Client: What chemical problem does this site pose? The target is a RelE/ParE family toxin from an Actinomycetes type II toxin-antitoxin system, and the binder is a nanobody.

Target: MSERGARAYRTVLRPEAQSELRKIPRGAALRILAKLTELEADPLGFHTTALVSQADRRRLRVGDYRVVYTIDNGELVVWVVHVGHRSTVYDT

Starting nanobody: QVQLVESGGGLVQAGGSLRLSCAASGFTSIGLLTGWYRQAPGKQRELVAAIFILDFTIYADFVEGRFTISRGNAKNTVYLQMNSLSVEDTAVYYCATELWYGPDTSKTYWGQGTQVTVSS

Predicted starting complex, target first:
């Protein structure tokens, strides 16, 4: 279960996150998707922080948008839970 | 050389189904966006459906659940399953893919199109 080697995690968009992505401008959606692929190699990587109110959740910043995700180290999956504008996405 | 080849078009009765295929060759990277567009005579080309990395998909409003875009196992092929076709769906269907070559640099490649004709 090492994070060091070939790409070890898979990123999966939950249905809610897909629905939210459809509501934002296409260019922003593409940049968010590109940044999400980087989490497959390093789920704790650059531009991410842990959410204080929910220990298992992390937030990725992409421009004016925020992505809330969780990491399942047993299944090696990054679950994308929410995507939204920074003005509407808080610790959940 | 990057090539996109569409197939699966043809003549079908209203209410029928067709499955379009778009096969890509000449590159090894996964496109940021691969989509199906259509153009009827005298109309502007319009998006029908697109699939992004991580299999995020979007559909034009007029699709209303009748079409499904998907990626093949080899990831160099994209399909459009079209069900419940009506005369209004008659058009040339094109696939297109956008490849990313570096920061802020991308290029869109288009196929030659495949005709879909829906008879009443």
């Amino acid at each position: 279960m090492s994070e060091r080697g070939a790409r070890a995690y898979r990123t999966v968009l939950r249905p809610e996150a897909q629905s939210e992505l459809r509501k934002i401008p296409r260019g922003a959606a593409l940049r968010i998707l590109a940044k999400l692929t980087e989490l497959e190699a390093d789920p704790l990587g650059f531009h991410t922080t842990a959410l204080v109110s929910q220990a298992d959740r992390r937030r990725l910043r992409v421009g004016d948008y925020r992505v809330v995700y969780t990491i399942d180290n047993g299944e090696l999956v990054v679950w994308v839970v929410h995507v939204g504008h920074r003005s509407t996405v808080y610790d959940t | 050389q990057v090539q996109l080849v569409e197939s699966g078009g043809g003549l079908v009765q209203a209410g029928g189904s067709l499955r379009l295929s778009c096969a890509a060759s000449g590159f090894t990277s996964i496109g940021l966006l691969t989509g199906w567009y259509r153009q009827a005579p005298g109309k502007q080309r319009e998006l029908v459906a697109a699939i992004f990395i991580l299999d995020f998909t979007i559909y034009a409003d007029f699709v209303e659940g009748r079409f499904t875009i998907s990626r093949g196992n080899a990831k160099n092929t994209v399909y459009l399953q079209m069900n419940s076709l009506s005369v209004e769906d008659t058009a040339v269907y094109y696939c297109a893919t956008e490849l990313w070559y570096g920061p802020d640099t991308s290029k869109t490649y288009w196929g030659q199109g495949t005709q879909v004709t829906v008879s009443s």

Consultant: The site is mostly helical, with leucines lying among arginines and threonines, so a binder must cover greasy surface while accommodating charged and polar neighbours. Every structure, gain, loss and tie here is a computed estimate, not a measurement. Numbering is sequential along each chain.

At the start, the binder's CDR2 loop supplies the interface. F52, I53, L54 and F56 gather around target L33, and the backbone of T57 hydrogen-bonds to target R22.

Client: What happens with L32->A, I53->A and P103->D?

Consultant: Predicted affinity is much higher, making this mutant the current lead. A53 only grazes target L33, where isoleucine packed, and positions 32 and 103 make no lasting contact before or after. Elsewhere, the D55 backbone gains a hydrogen bond to target Q18, W100 meets target L30, and D104 forms a salt bridge with target R31. The loops may settle differently, but no single change can take the credit.

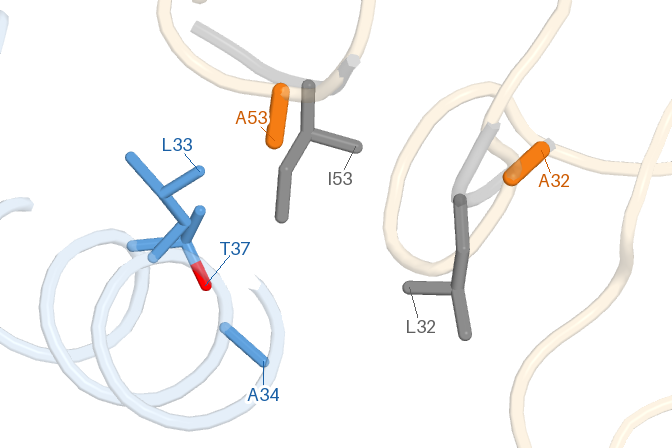
I53->A and L32->A near target L33, A34 and T37, with old side chains gray, new ones orange and target residues blue. Only one of the repeated predictions is pictured each time, with dashes for its possible hydrogen bonds; the text counts only contacts that most of the models share.

Client: And L33->A, F56->L and I58->V in the binder?

Consultant: That mutant ranks far lower, so the current lead stays. F56 lay against target L13, L21, R22 and L33, while binder L33 and I58 brushed target R26. No reliable binding arrangement emerges. All three side chains shrink, perhaps sacrificing too much hydrophobic surface.

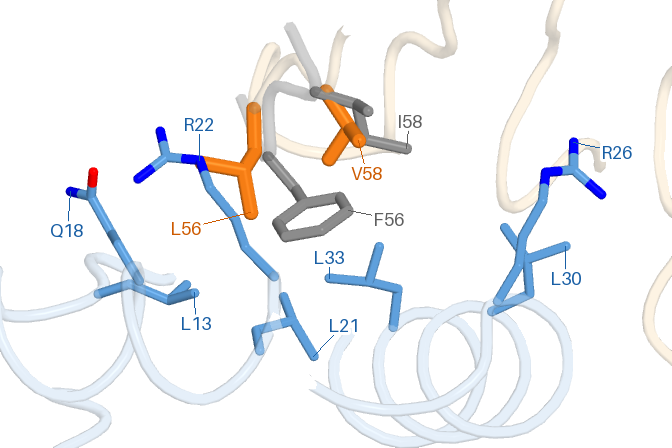
F56->L and I58->V, with target L13, L21, R22, R26 and L33.

Client: What about I30->L alone, in CDR1?

Consultant: It is predicted to weaken binding greatly and is dropped. I30 only skimmed target T37, yet the mutant cannot be placed with confidence. So light a contact does not explain the loss.

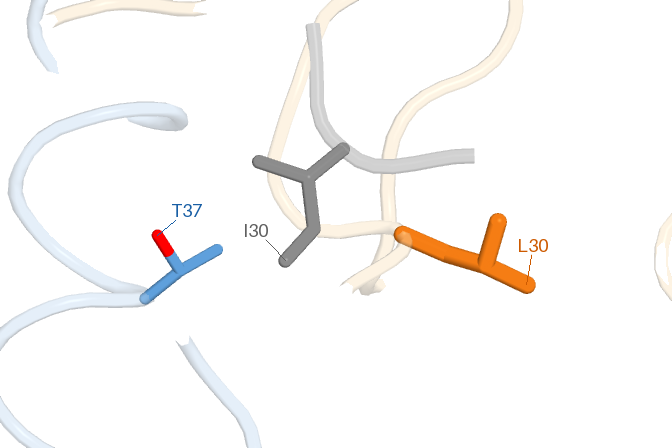
I30->L beside target T37.

Client: How do F52->G, A53->L and W100->L fare?

Consultant: The modelled interface improves, and this becomes the current lead. G52 gives up the ring's contacts with target L30 and L33, but L53 nestles against target L33, A34 and T37. In CDR3, L100 keeps tryptophan's contact with target L30 while losing target G27. Binder Y37 also gains a hydrogen bond to target R26, and E98 reaches target L30. Redistributing bulk may suit the helix, though the three effects cannot be separated.

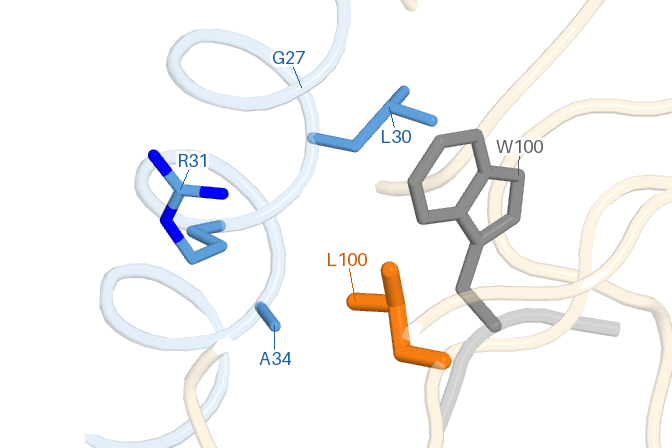
W100->L near target G27, L30, R31 and A34.

Client: What do S29->L, I58->E and Y101->T do?

Consultant: Predicted affinity is far lower, and none is kept. S29 and Y101 had no persistent contacts, and I58 lightly touched target R22 and R26. Glutamate might seem suited to those arginines, but the mutant has no trustworthy placement, leaving the cause unclear.

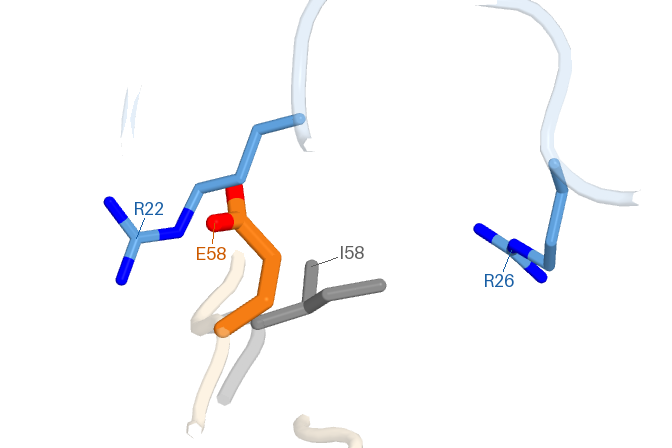
I58->E overlaid on the earlier design's pose, beside target R22 and R26.

Client: And D104->E, in CDR3?

Consultant: The ranking is essentially unchanged, so D104 stays. Aspartate only grazes target R31 in the current lead, and glutamate, with the same charge and a longer reach, does likewise.

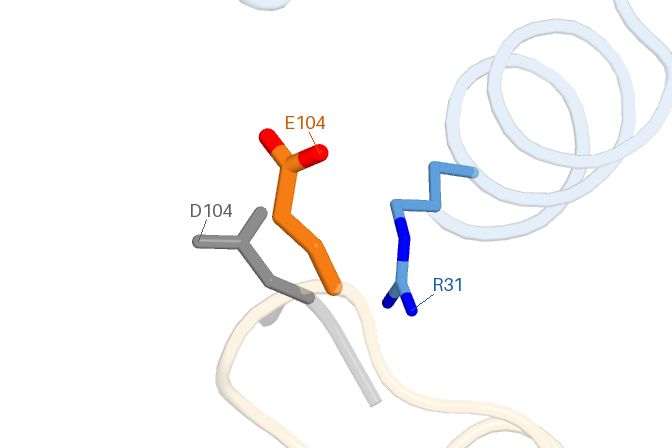
D104->E beside target R31.

Client: How does F56->H compare?

Consultant: The modelled interface deteriorates sharply, so F56 is retained. Its ring rested on target L21, R22 and L33, whereas histidine yields no dependable complex. A smaller, more polar ring probably covers those leucines and the arginine's hydrocarbon stem poorly.

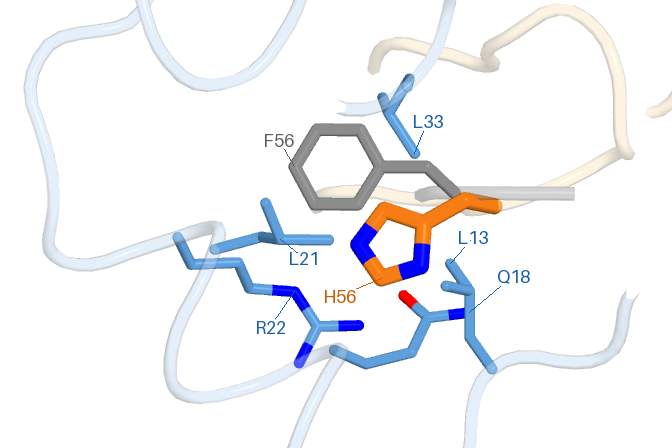
F56->H overlaid on the earlier design's pose, among target L21, R22 and L33.

Client: What about L54->H?

Consultant: This change is predicted to strengthen binding and joins the current lead. Histidine preserves leucine's contacts with target T11, L13, L33, L36 and T37, adding hydrogen bonds to the backbone of target L33 and T37 and to the T37 side chain. Contact with target A34 passes from binder L53 to I30. The likely advantage is a ring that fills the space while pairing with its polar groups.

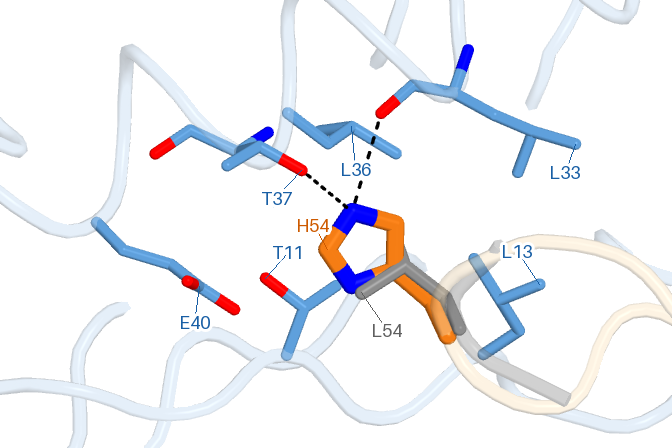
L54->H among target T11, L13, L33, L36 and T37.

Client: Suppose the binder takes G31->L, L33->I and D103->S?

Consultant: It ranks far lower and is set aside. The nanobody shifts, with its residue 33 moving from target R26 and L30 to target L33 and A34. Residue 31 still makes only glancing contact, and both residue 103 and L100 lose touch with target R31. Added bulk or altered branching in CDR1 may displace the binder.

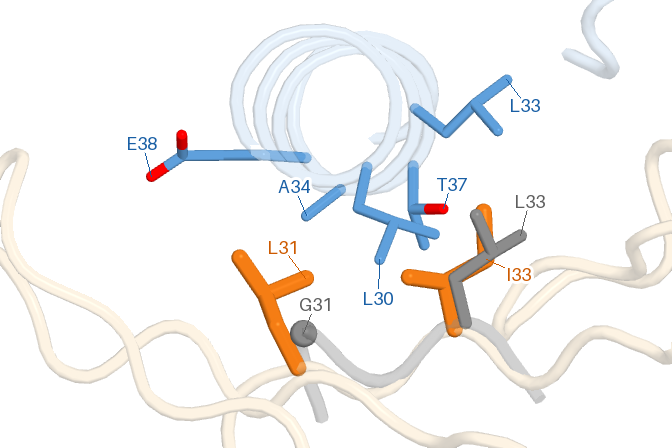
L33->I and G31->L near target L30, L33, A34 and T37, with the old binder overlaid on the new pose.

Client: What follows from H54->G, E98->H and G102->F?

Consultant: A large fall in predicted affinity, so the current lead stands. Glycine loses all of H54's contacts. Residue 98 trades a salt bridge with target R26 and packing against target L30 for contact with target A34 and a hydrogen bond to target E38, while residue 102 remains unengaged. The binder sits differently, plausibly because its anchoring contacts are gone.

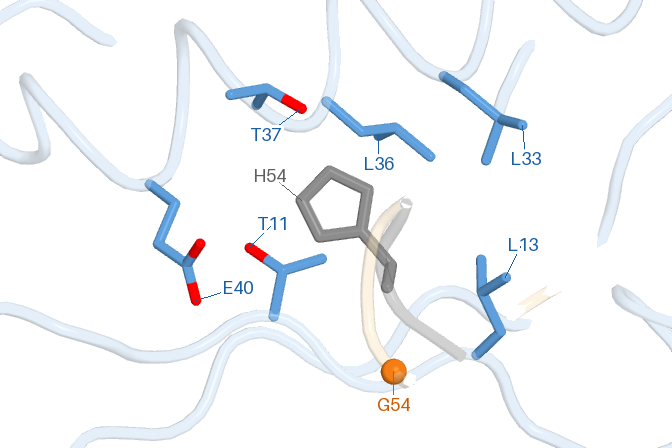
H54->G among target T11, L13, L33, L36 and T37.

Client: And G31->S, E98->S and G102->Y?

Consultant: Together they are predicted to weaken binding severely and are discarded. G31 lay lightly against target L30 and A34, G102 had no steady partner, and E98 paired with target R26. No convincing arrangement emerges. Lost charge or lost glycine flexibility could contribute.

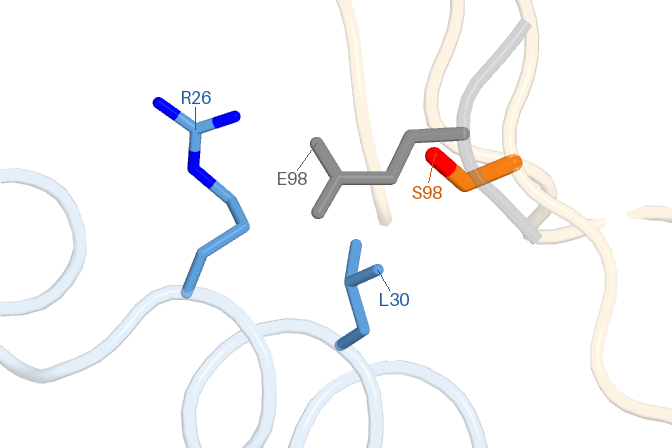
E98->S overlaid on the earlier design's pose, beside target R26 and L30.

Client: How about E98->D, G102->M and D104->E?

Consultant: Predicted affinity is about the same, and the current lead is kept. The shorter D98 holds the salt bridge with target R26 but loses target L30. E104 leans on target R31 in place of a salt bridge, and residue 102 still finds no partner. Conserving both negative charges may make the combination tolerable.

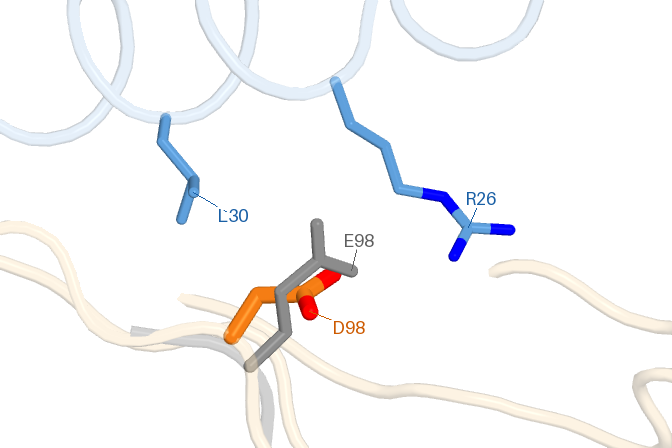
E98->D beside target R26 and L30.

Client: What does D104->G do alone?

Consultant: It ranks about level and is not adopted. The salt bridge with target R31 dwindles to a light touch, and binder E98 also loses its bridge to target R26. Those ion pairs may add little overall, as is common where water competes for the charges.

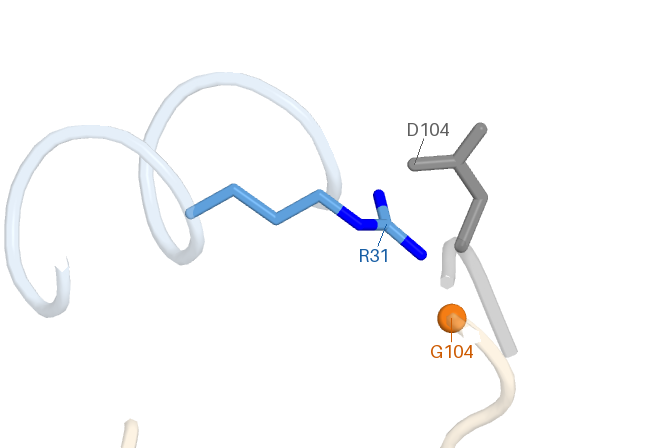
D104->G beside target R31, with the old binder overlaid on the new pose.

Client: And I30->L, L53->Y and E98->Y?

Consultant: The mutant ranks far below the current lead, which stays. I30 contacted target A34, L53 target L33, and E98 target R26 and L30, but the new complex is too uncertain to read. The tyrosines might crowd the helix, although I30->L alone was already damaging in an earlier lead.

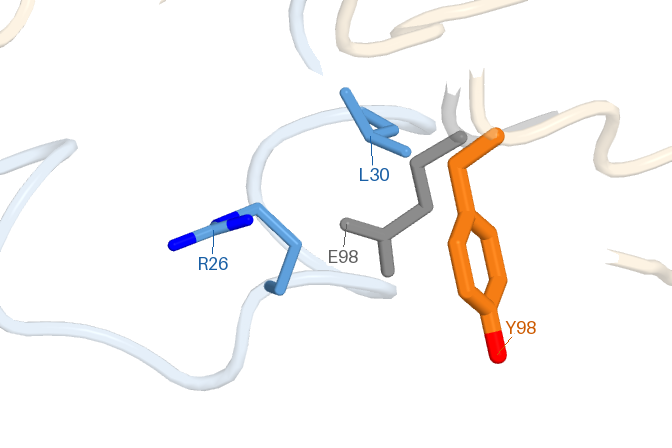
E98->Y overlaid on the earlier design's pose, beside target R26 and L30.

Client: What is the effect of H54->S?

Consultant: Predicted binding is much weaker, so H54 remains. Serine hydrogen-bonds to target T11 and still contacts target L13, but no longer reaches target L33, L36 or T37. Binder I30 loses target A34. New contacts from F56 to target L13 and T57 to target R22 do not compensate, suggesting that position 54 needs size as well as polarity.

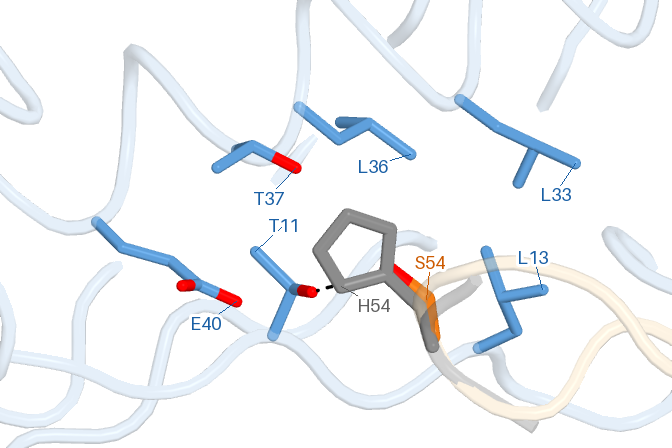
H54->S among target T11, L13, L33, L36 and T37.

Client: Where do G31->A, L53->R and E98->I leave things?

Consultant: The modelled interface deteriorates greatly, and none is carried forward. The binder adopts another orientation, with R53 forming a salt bridge to target E38 where leucine had covered target L33. I98 keeps target L30 but cannot pair with target R26, and A31 loses glycine's faint contacts. The altered charges may favor a poorer overall fit.

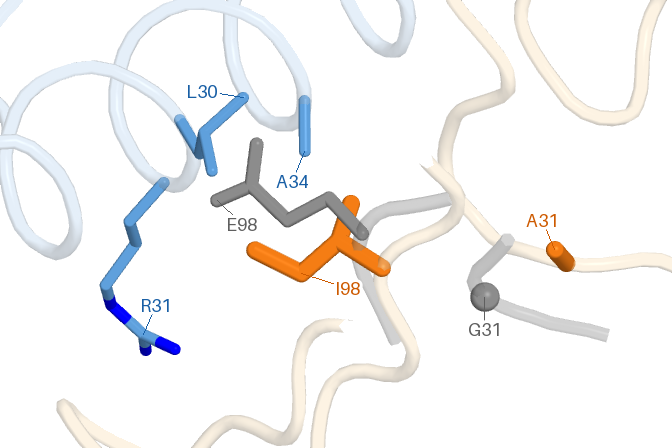
E98->I and G31->A near target L30, R31 and A34, with the old binder overlaid on the new pose.

Client: And L33->Q in the binder's CDR1?

Consultant: Predicted affinity drops steeply, so leucine stays. It lay across target R26 and L30, and with glutamine no credible placement is found. A polar amide is probably a poor match for that leucine and the arginine's stem.

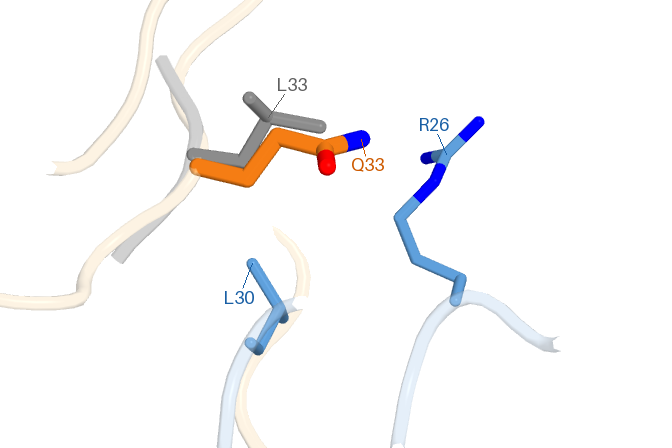
L33->Q overlaid on the earlier design's pose, beside target R26 and L30.

Client: Which design ranks highest overall?

Consultant: The one carrying L32->A, F52->G, I53->L, L54->H, W100->L and P103->D. It ranks far above the start, and its interface is predicted with confidence.

Final nanobody: QVQLVESGGGLVQAGGSLRLSCAASGFTSIGALTGWYRQAPGKQRELVAAIGLHDFTIYADFVEGRFTISRGNAKNTVYLQMNSLSVEDTAVYYCATELLYGDDTSKTYWGQGTQVTVSS

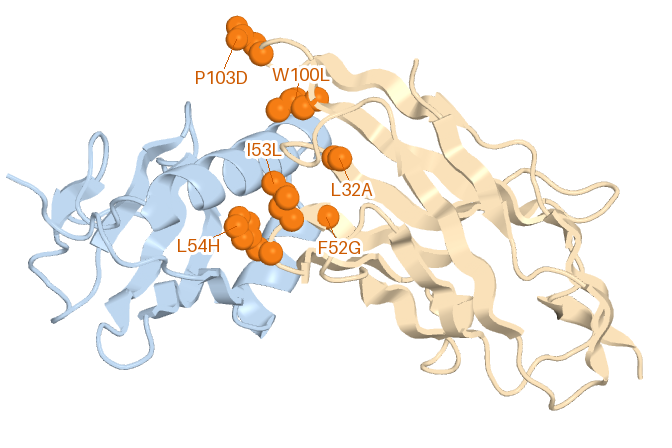
The whole final complex, with the target pale blue, the binder pale orange and side chains that differ from the start as orange spheres.

Client: So what does this target want from a binder?

Consultant: The predictions favor a CDR2 core around target L33. Position 54 does best with histidine, which both packs and hydrogen-bonds around target T37. Position 56 favors a nonpolar ring against target L21, R22 and L33, and binder position 33 favors leucine over target R26 and L30. L53 and L100 extend the hydrophobic cover, while the backbones of D55 and T57 bond to target Q18, with T57 also reaching target R22.

An acid at 98 is the cautious choice, though it is only ever changed alongside other residues and its salt bridge appears dispensable. Position 104 tolerates glutamate or glycine. The predictions argue against a small residue at 54, polar replacements at binder 33 or 56, and leucine for I30. Replacing G31 also looks risky, but that evidence comes only from combined changes.